The target is the putative RNA binding protein YcfA (HicA-like mRNA interferase family) from Streptosporangiales.

Target sequence: MPPVPCVRGDRVVKALEKVGFAVVRISGSHRIMRHPDGRGTTVPVHSGRDLAKGTLRGILADVGMTPEELQKLL

Starting binder sequence: SRKRRALRAMRDGIAAVLAGDIDGYDYQMRQLSKLAFRMSGRQREAIQKFQDLLHELYRAVKAGDRARARSLLRQLEETMREFERAEQ

Here is the predicted structure of the unmutated complex.
Amino acid sequence: MPPVPCVRGDRVVKALEKVGFAVVRISGSHRIMRHPDGRGTTVPVHSGRDLAKGTLRGILADVGMTPEELQKLL
Amino acid sequence: SRKRRALRAMRDGIAAVLAGDIDGYDYQMRQLSKLAFRMSGRQREAIQKFQDLLHELYRAVKAGDRARARSLLRQLEETMREFERAEQ
């Protein structure tokens, strides 16, 4: 598996917003995000913590994005 | 089945919260959101109620509030039974 960056959930939310995702609901620490094309994902945001690598890989798979593409949006 | 997967995610979410496993909690919350999206009616509502209560359990455990955590565990178990009984 290609390596994913160490990144906070709030930065991933902002990166996804740059490519058209919007937060449509907040459930506790989790941001439920949707794109007009029907894609969706959920991003946990915990103050002071990086996302677990497995969680980030799951988010990238949900949205069809590579780690390299994410890096460009951070 | 989706119902069996949701019940497993609910149980694993509780276990993760009680173990202080934030990554496990985040994972199961994500799985529940995916499953709820594909469900409707009372099943979706029960999953969403479960997620709210699980978040409150996470907060109670983090705060060391054992009485509140015990009460929330009872509510989580009842919500799982509501979900299991619910029809689409």
């Amino acid at each position: 598996m290609p390596p994913v960056p160490c990144v906070r959930g709030d930065r991933v939310v902002k990166a996804l917003e740059k490519v058209g995702f919007a937060v449509v609901r907040i459930s506790g620490s989790h941001r439920i995000m949707r794109h007009p094309d029907g894609r969706g994902t959920t991003v946990p945001v915990h103050s002071g913590r990086d996302l677990a690598k497995g969680t980030l890989r799951g988010i990238l798979a949900d949205v069809g994005m590579t780690p390299e593409e994410l890096q460009k949006l951070l | 089945s989706r119902k069996r997967r949701a019940l497993r995610a609910m149980r694993d979410g509780i276990a993760a919260v009680l173990a202080g496993d934030i990554d496990g909690y985040d994972y199961q919350m994500r799985q529940l959101s995916k499953l709820a999206f594909r469900m409707s009616g009372r099943q979706r509502e029960a999953i969403q109620k479960f997620q709210d209560l699980l978040h409150e359990l996470y907060r109670a455990v983090k705060a060391g509030d054992r009485a509140r955590a015990r009460s929330l565990l009872r509510q989580l178990e009842e919500t799982m039974r509501e979900f299991e009984r619910a029809e689409q």

Every structure and every statement about binding here comes from computation, and none from experiment.

The first design carried D23Y, in the binder's second helix. The starting binder could not be placed on the target with confidence, so D23 had no known partners. The mutation left predicted binding about the same. The tyrosine version had no reliable placement either, and the starting sequence remained the parent.

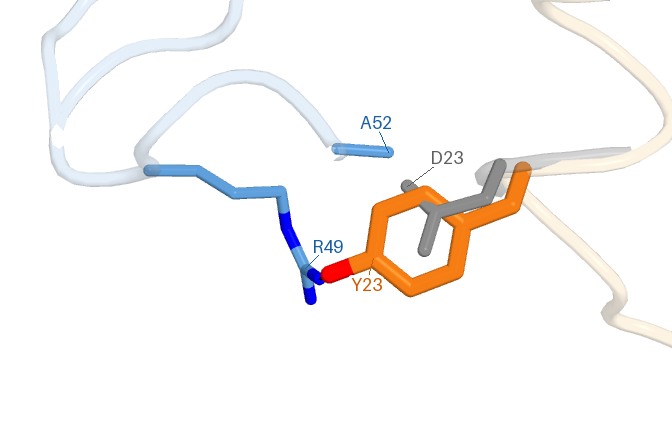
D23Y near target R49 and A52, with the old side chain in gray, the new one in orange and target residues in blue. The close-ups each come from a single predicted structure, whose polar contacts are dashed; the discussion ignores those that don't recur across predictions.

Next door, I22H exchanged a hydrophobic isoleucine, also without dependable contacts, for a more polar ring. This design was predicted to bind worse. Its position on the target was still uncertain, so no particular interaction could be blamed.

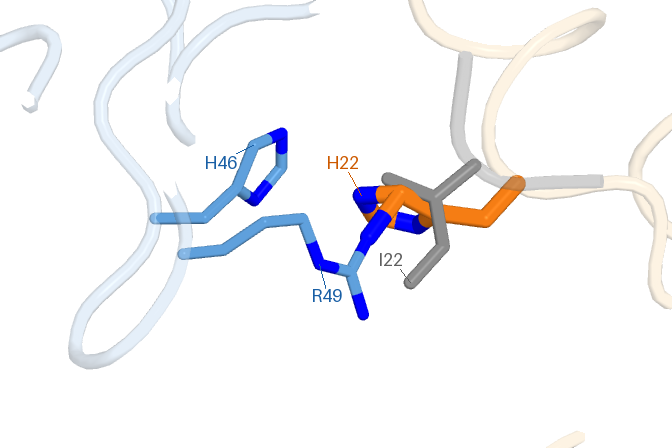
I22H with target H46 and R49.

D26S shortened another side chain on the second helix and removed its negative charge. What the aspartate touched in the parent was likewise unknown. The calculation disfavored the serine, again without a trustworthy model of the complex to explain why.

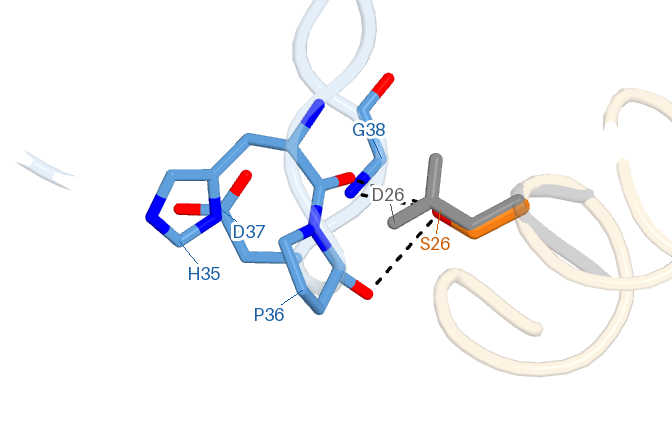
D26S with target H35, P36, D37 and G38, the old binder overlaid on the new pose.

S33T added a methyl group farther along the same helix, where the serine had no established partner. The design scored far above the parent and took its place. The binder now had a confident pose, with T33 resting against target I32 and hydrogen bonding to target T42. Threonine keeps serine's hydroxyl while adding a little nonpolar surface, a combination that plausibly suited these neighboring strands, one offering a hydrophobic side chain and the other a polar one.

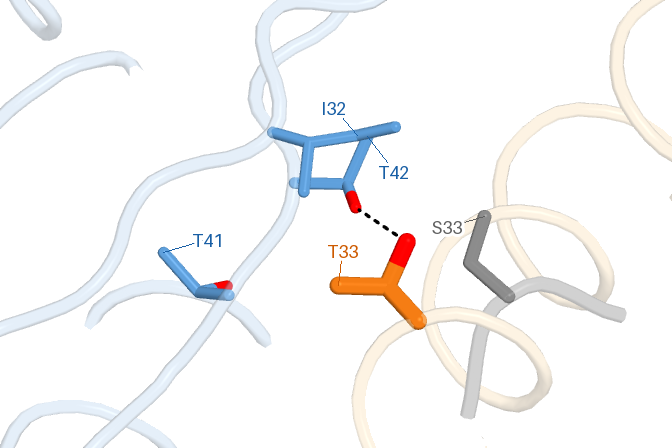
S33T with target I32, T41 and T42.

On that new parent, M29Y replaced a binder methionine that lay against target H30. The mutation was expected to hurt binding. The tyrosine kept the H30 contact, reached target T42 and made a hydrogen bond to target S27. Elsewhere, though, binder F37 lost touch with target V24, and the backbone hydrogen bond between binder Q51 and target S27 disappeared. The rigid ring may have fitted less easily than methionine, gaining local contacts at its neighbors' expense.

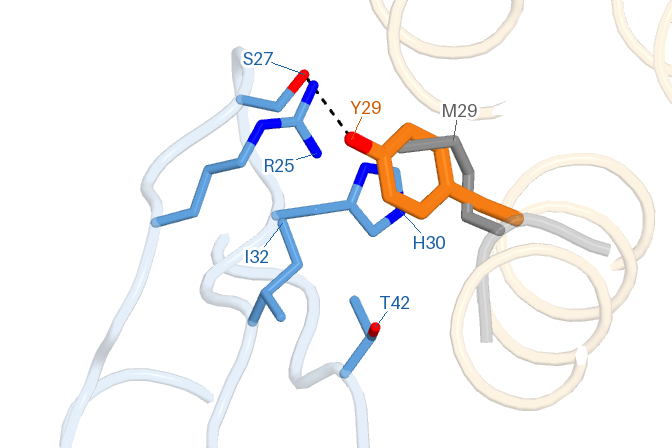
M29Y with target R25, S27, H30, I32 and T42.

Q48E moved to the binder's third helix, where the glutamine packed against target R25. This design was predicted to bind better and became the parent, now carrying S33T/Q48E. Glutamate preserved the packing and added a salt bridge to the arginine. Pairing opposite charges may have contributed, although this comparison alone could not show that the position required a charge.

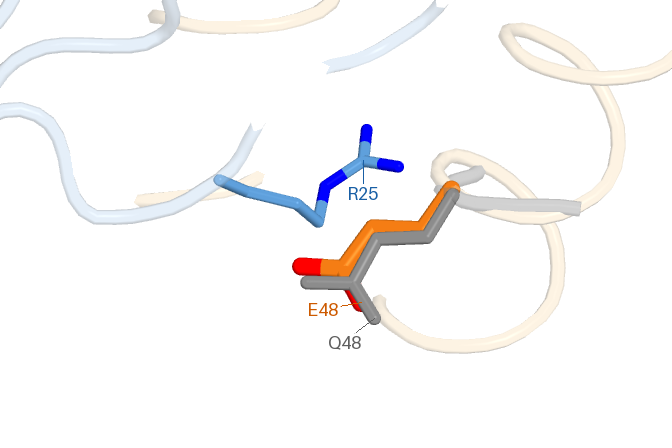
Q48E with target R25.

Y25W enlarged a binder aromatic on the second helix that sat against target H30. The calculation favored it, and W25 joined T33 and E48 in the parent. The tryptophan touched target H46 as well as H30, while binder R30 stopped packing against target D62. The broader double ring probably spanned the two histidines in a way tyrosine could not, outweighing that loss.

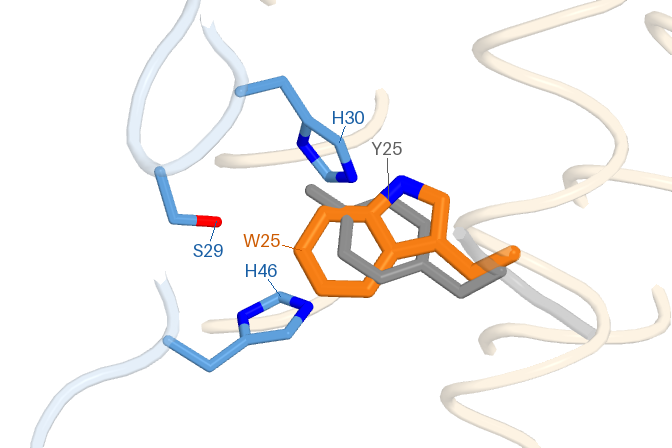
Y25W with target S29, H30 and H46.

E48D trimmed one carbon from the binder glutamate that packed and paired with target R25. Predicted binding was essentially unchanged, so the parent kept E48. Aspartate made the same packing contact and salt bridge, suggesting that the long, flexible arginine could meet an acid of either length.

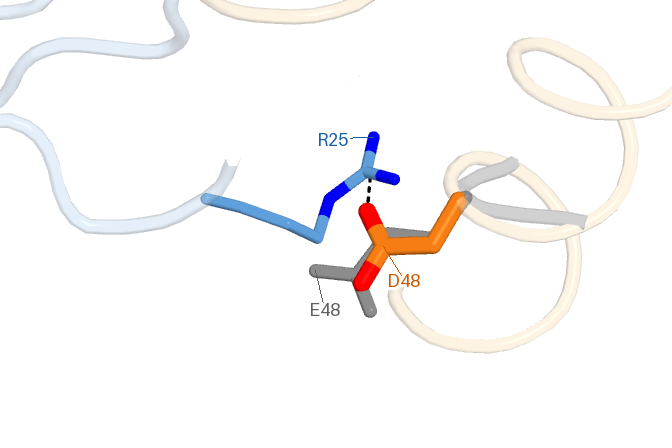
E48D with target R25.

I22G removed a binder side chain that, in the current parent, leaned on target H46 and R49. The design scored below the parent. Glycine made no lasting contact with the target, and the loss spread: binder W25 no longer touched H46, and binder D26 lost both its packing and its hydrogen bond with that histidine. Isoleucine seemed to support this whole patch. Glycine also tends to destabilize helices, which may have added to the cost.

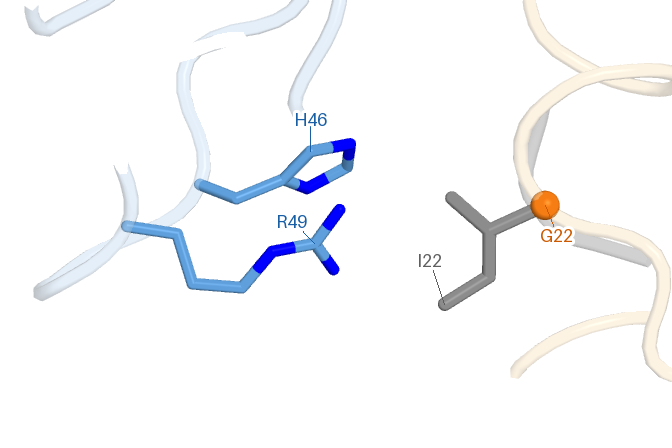
I22G with target H46 and R49.

I22V shortened the same isoleucine, between target H46 and R49, by a single carbon. It scored level with the parent and was not carried forward. Valine held on to H46 but no longer reached R49. Read alongside the glycine result, this suggested that nonpolar contact with H46 mattered more than the extra reach.

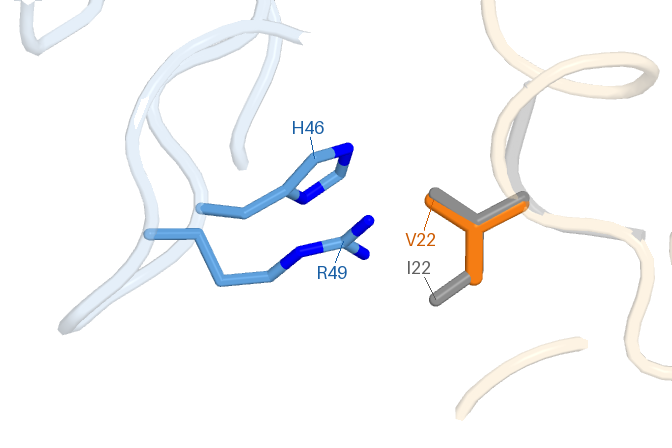
I22V with target H46 and R49.

D23E lengthened a binder aspartate that only grazed target A52 and T55. The calculation had no real preference between the two, and D23 stayed. Glutamate did settle against A52, but such a small contact at the rim of the interface apparently added little.

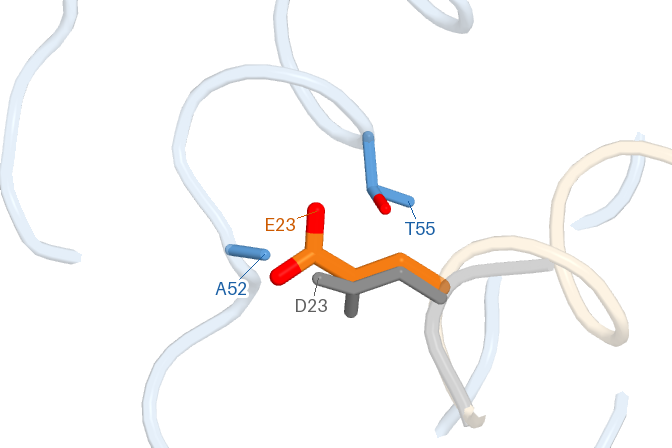
D23E with target A52 and T55.

M29E put a negative charge in place of the binder methionine lying on target H30. The design was predicted to bind worse. Glutamate still packed on H30, and binder H55 even gained a hydrogen bond to the backbone of target S29, so the contacts did not explain the drop. Tucking a carboxylate into the interface may have cost favorable interactions with water. With tyrosine also disfavored, the site seemed to prefer a flexible, nonpolar side chain.

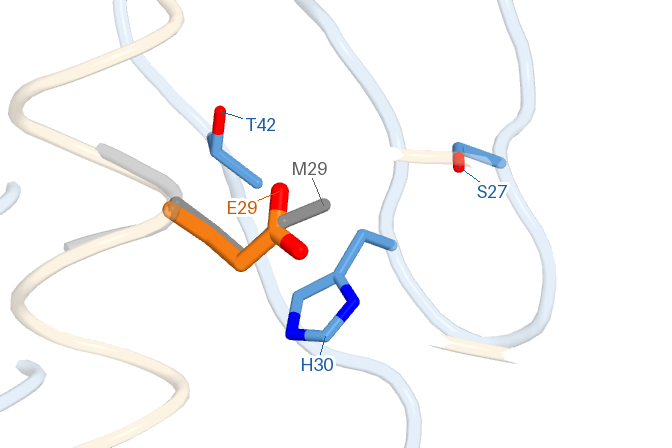
M29E with target S27, H30 and T42.

D23V tried a small hydrophobic residue at the binder position that brushed target A52 and T55. It was expected neither to help nor to hurt, and the parent was retained. Valine made the same glancing contacts. Tyrosine, glutamate and valine had each made little difference here, as would be expected for a peripheral position.

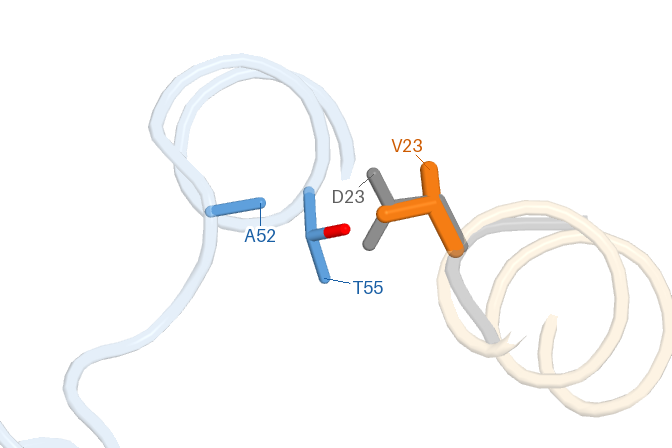
D23V with target A52 and T55.

E48M replaced the binder's salt-bridging partner for target R25 with an uncharged side chain of similar length. The design scored about the same as the parent, which stayed in place. Methionine packed on R25 without a salt bridge, and binder F37 lost its contact with target V24. The charge was therefore dispensable in this background. Nonpolar packing along the arginine's stem may have compensated, offering a different route to what the acids achieved.

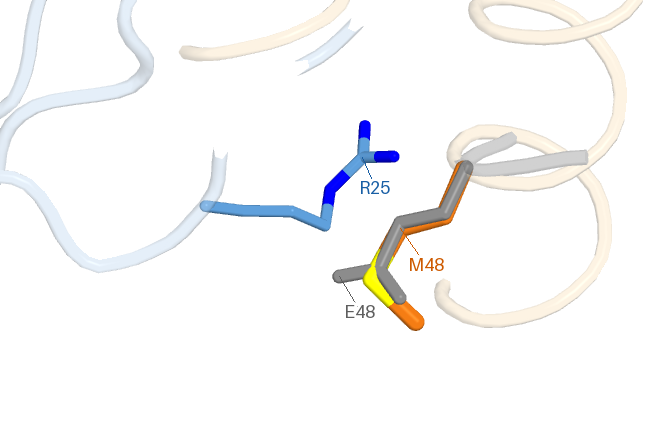
E48M with target R25.

W25F shrank the binder tryptophan that bridged target H30 and H46 to a single ring. This was disfavored by the calculation. Phenylalanine touched H30 but not H46, just as tyrosine had. The backbone hydrogen bond between binder Q51 and target S27 was also lost, while binder H55 gained one to the backbone of target S29. Both smaller aromatics had now scored below tryptophan, supporting the idea that reaching both histidines was its advantage.

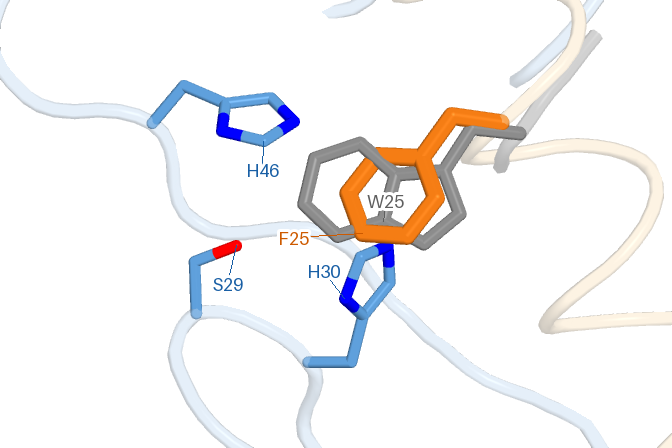
W25F with target S29, H30 and H46.

F37D swapped a ring for a short acid late in the binder's second helix. The phenylalanine had packed against target V24, I32, R34 and G40, with a backbone hydrogen bond to R34. The mutation was expected to hurt binding. Aspartate packed on R34 and formed a salt bridge with it, but gave up the other contacts. The charge pair was probably a poor trade for covering a largely nonpolar stretch of the target's strands.

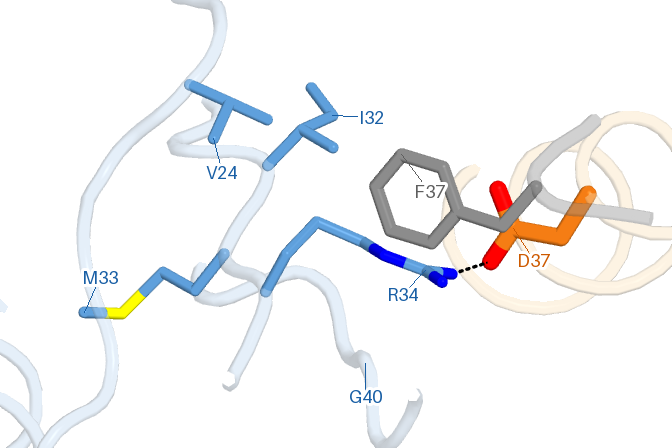
F37D with target V24, I32, M33, R34 and G40.

H55Y altered a histidine on the binder's third helix that rested on target G28, in a loop. Predicted binding held steady, and the histidine was kept. Tyrosine rested on the same glycine, so its larger ring appeared to find nothing more to engage.

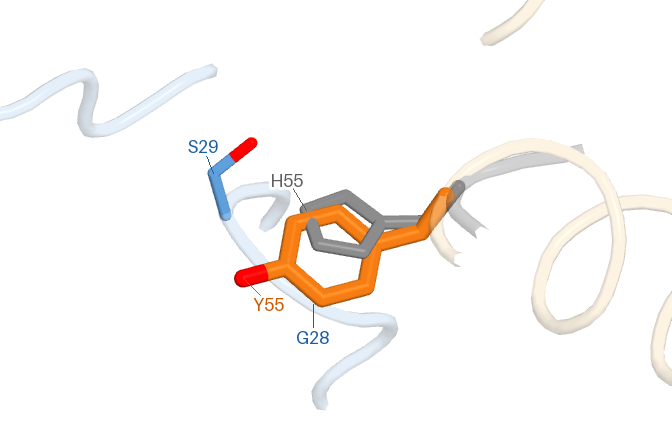
H55Y with target G28 and S29.

H55S replaced that ring over target G28 with a small hydroxyl side chain. This design also scored on a par with the parent and was not adopted. Serine traded the G28 packing for hydrogen bonds to the side chain and backbone of target S27, while binder R30 gained packing against target I59 and D62. The gains and the loss may have balanced out, leaving a position that accepted quite different side chains.

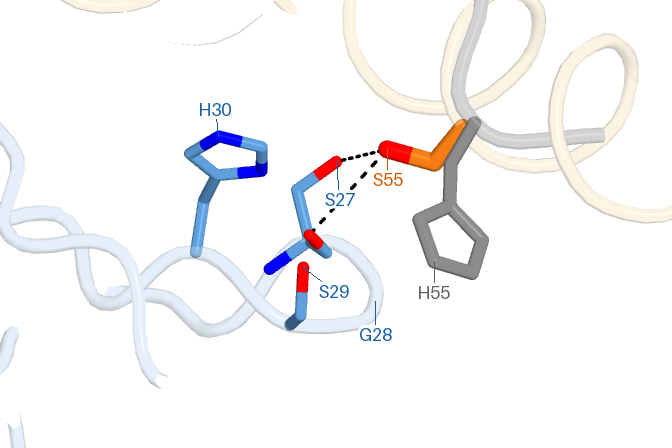
H55S with target S27, G28, S29 and H30.

Q51I put a branched hydrocarbon on the third helix, where the binder glutamine hydrogen bonded to target R25 and made a backbone hydrogen bond with target S27. The design was predicted to bind worse. Isoleucine only skimmed those residues, and the salt bridge from binder E48 to R25 vanished too. Since E48M had tolerated losing that bridge, the glutamine's own hydrogen bonds were the likelier loss, perhaps because they held this polar patch in register.

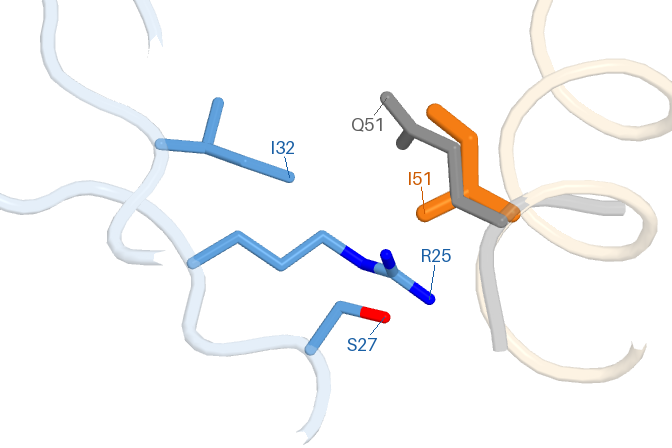
Q51I with target R25, S27 and I32.

The best design overall was Y25W/S33T/Q48E. It scored far above the starting binder and had a confidently predicted interface.

Final binder sequence: SRKRRALRAMRDGIAAVLAGDIDGWDYQMRQLTKLAFRMSGRQREAIEKFQDLLHELYRAVKAGDRARARSLLRQLEETMREFERAEQ

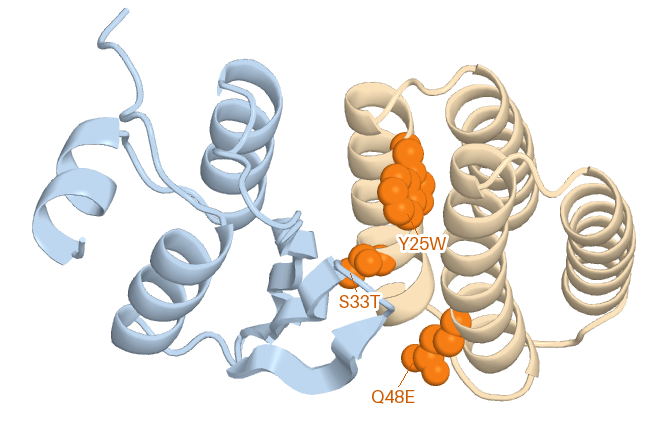
The whole final complex, with the target in pale blue, the binder in pale orange and the side chains that differ from the start as orange spheres.

Against this target, the predictions favored a second helix with well-fitted, mostly nonpolar side chains. Threonine at binder position 33, beside target I32 and T42, brought the large gain. Position 37 did better with an aromatic covering target V24, I32, R34 and G40 than with an acid. Around the target's histidines, the calculation preferred tryptophan at binder position 25 to span H30 and H46, methionine at 29 against H30, and isoleucine or valine at 22 against H46.

Polar contacts completed the modelled interface. Binder D26 hydrogen bonded to both histidines, and binder R30 and K34 formed salt bridges with target D62. On the third helix, binder Q51 and D52 engaged target R25 and S27, while position 48 did about equally well against R25 with glutamate, aspartate or methionine. R30, K34 and D52 were never mutated, so their importance was untested, as was the cost of binder R44 lying near the like-charged target R34. Binder positions 23 and 55 tolerated every substitution tried.

The predictions argued against glycine at binder position 22, smaller rings at 25, tyrosine or glutamate at 29, aspartate at 37 and isoleucine at 51. Histidine at 22 and serine at 26 were also disfavored, though only before the binder had a reliable pose. Above all, the calculation did not reward a new hydrogen bond or salt bridge when it came at the price of well-fitted nonpolar packing at positions 29 and 37.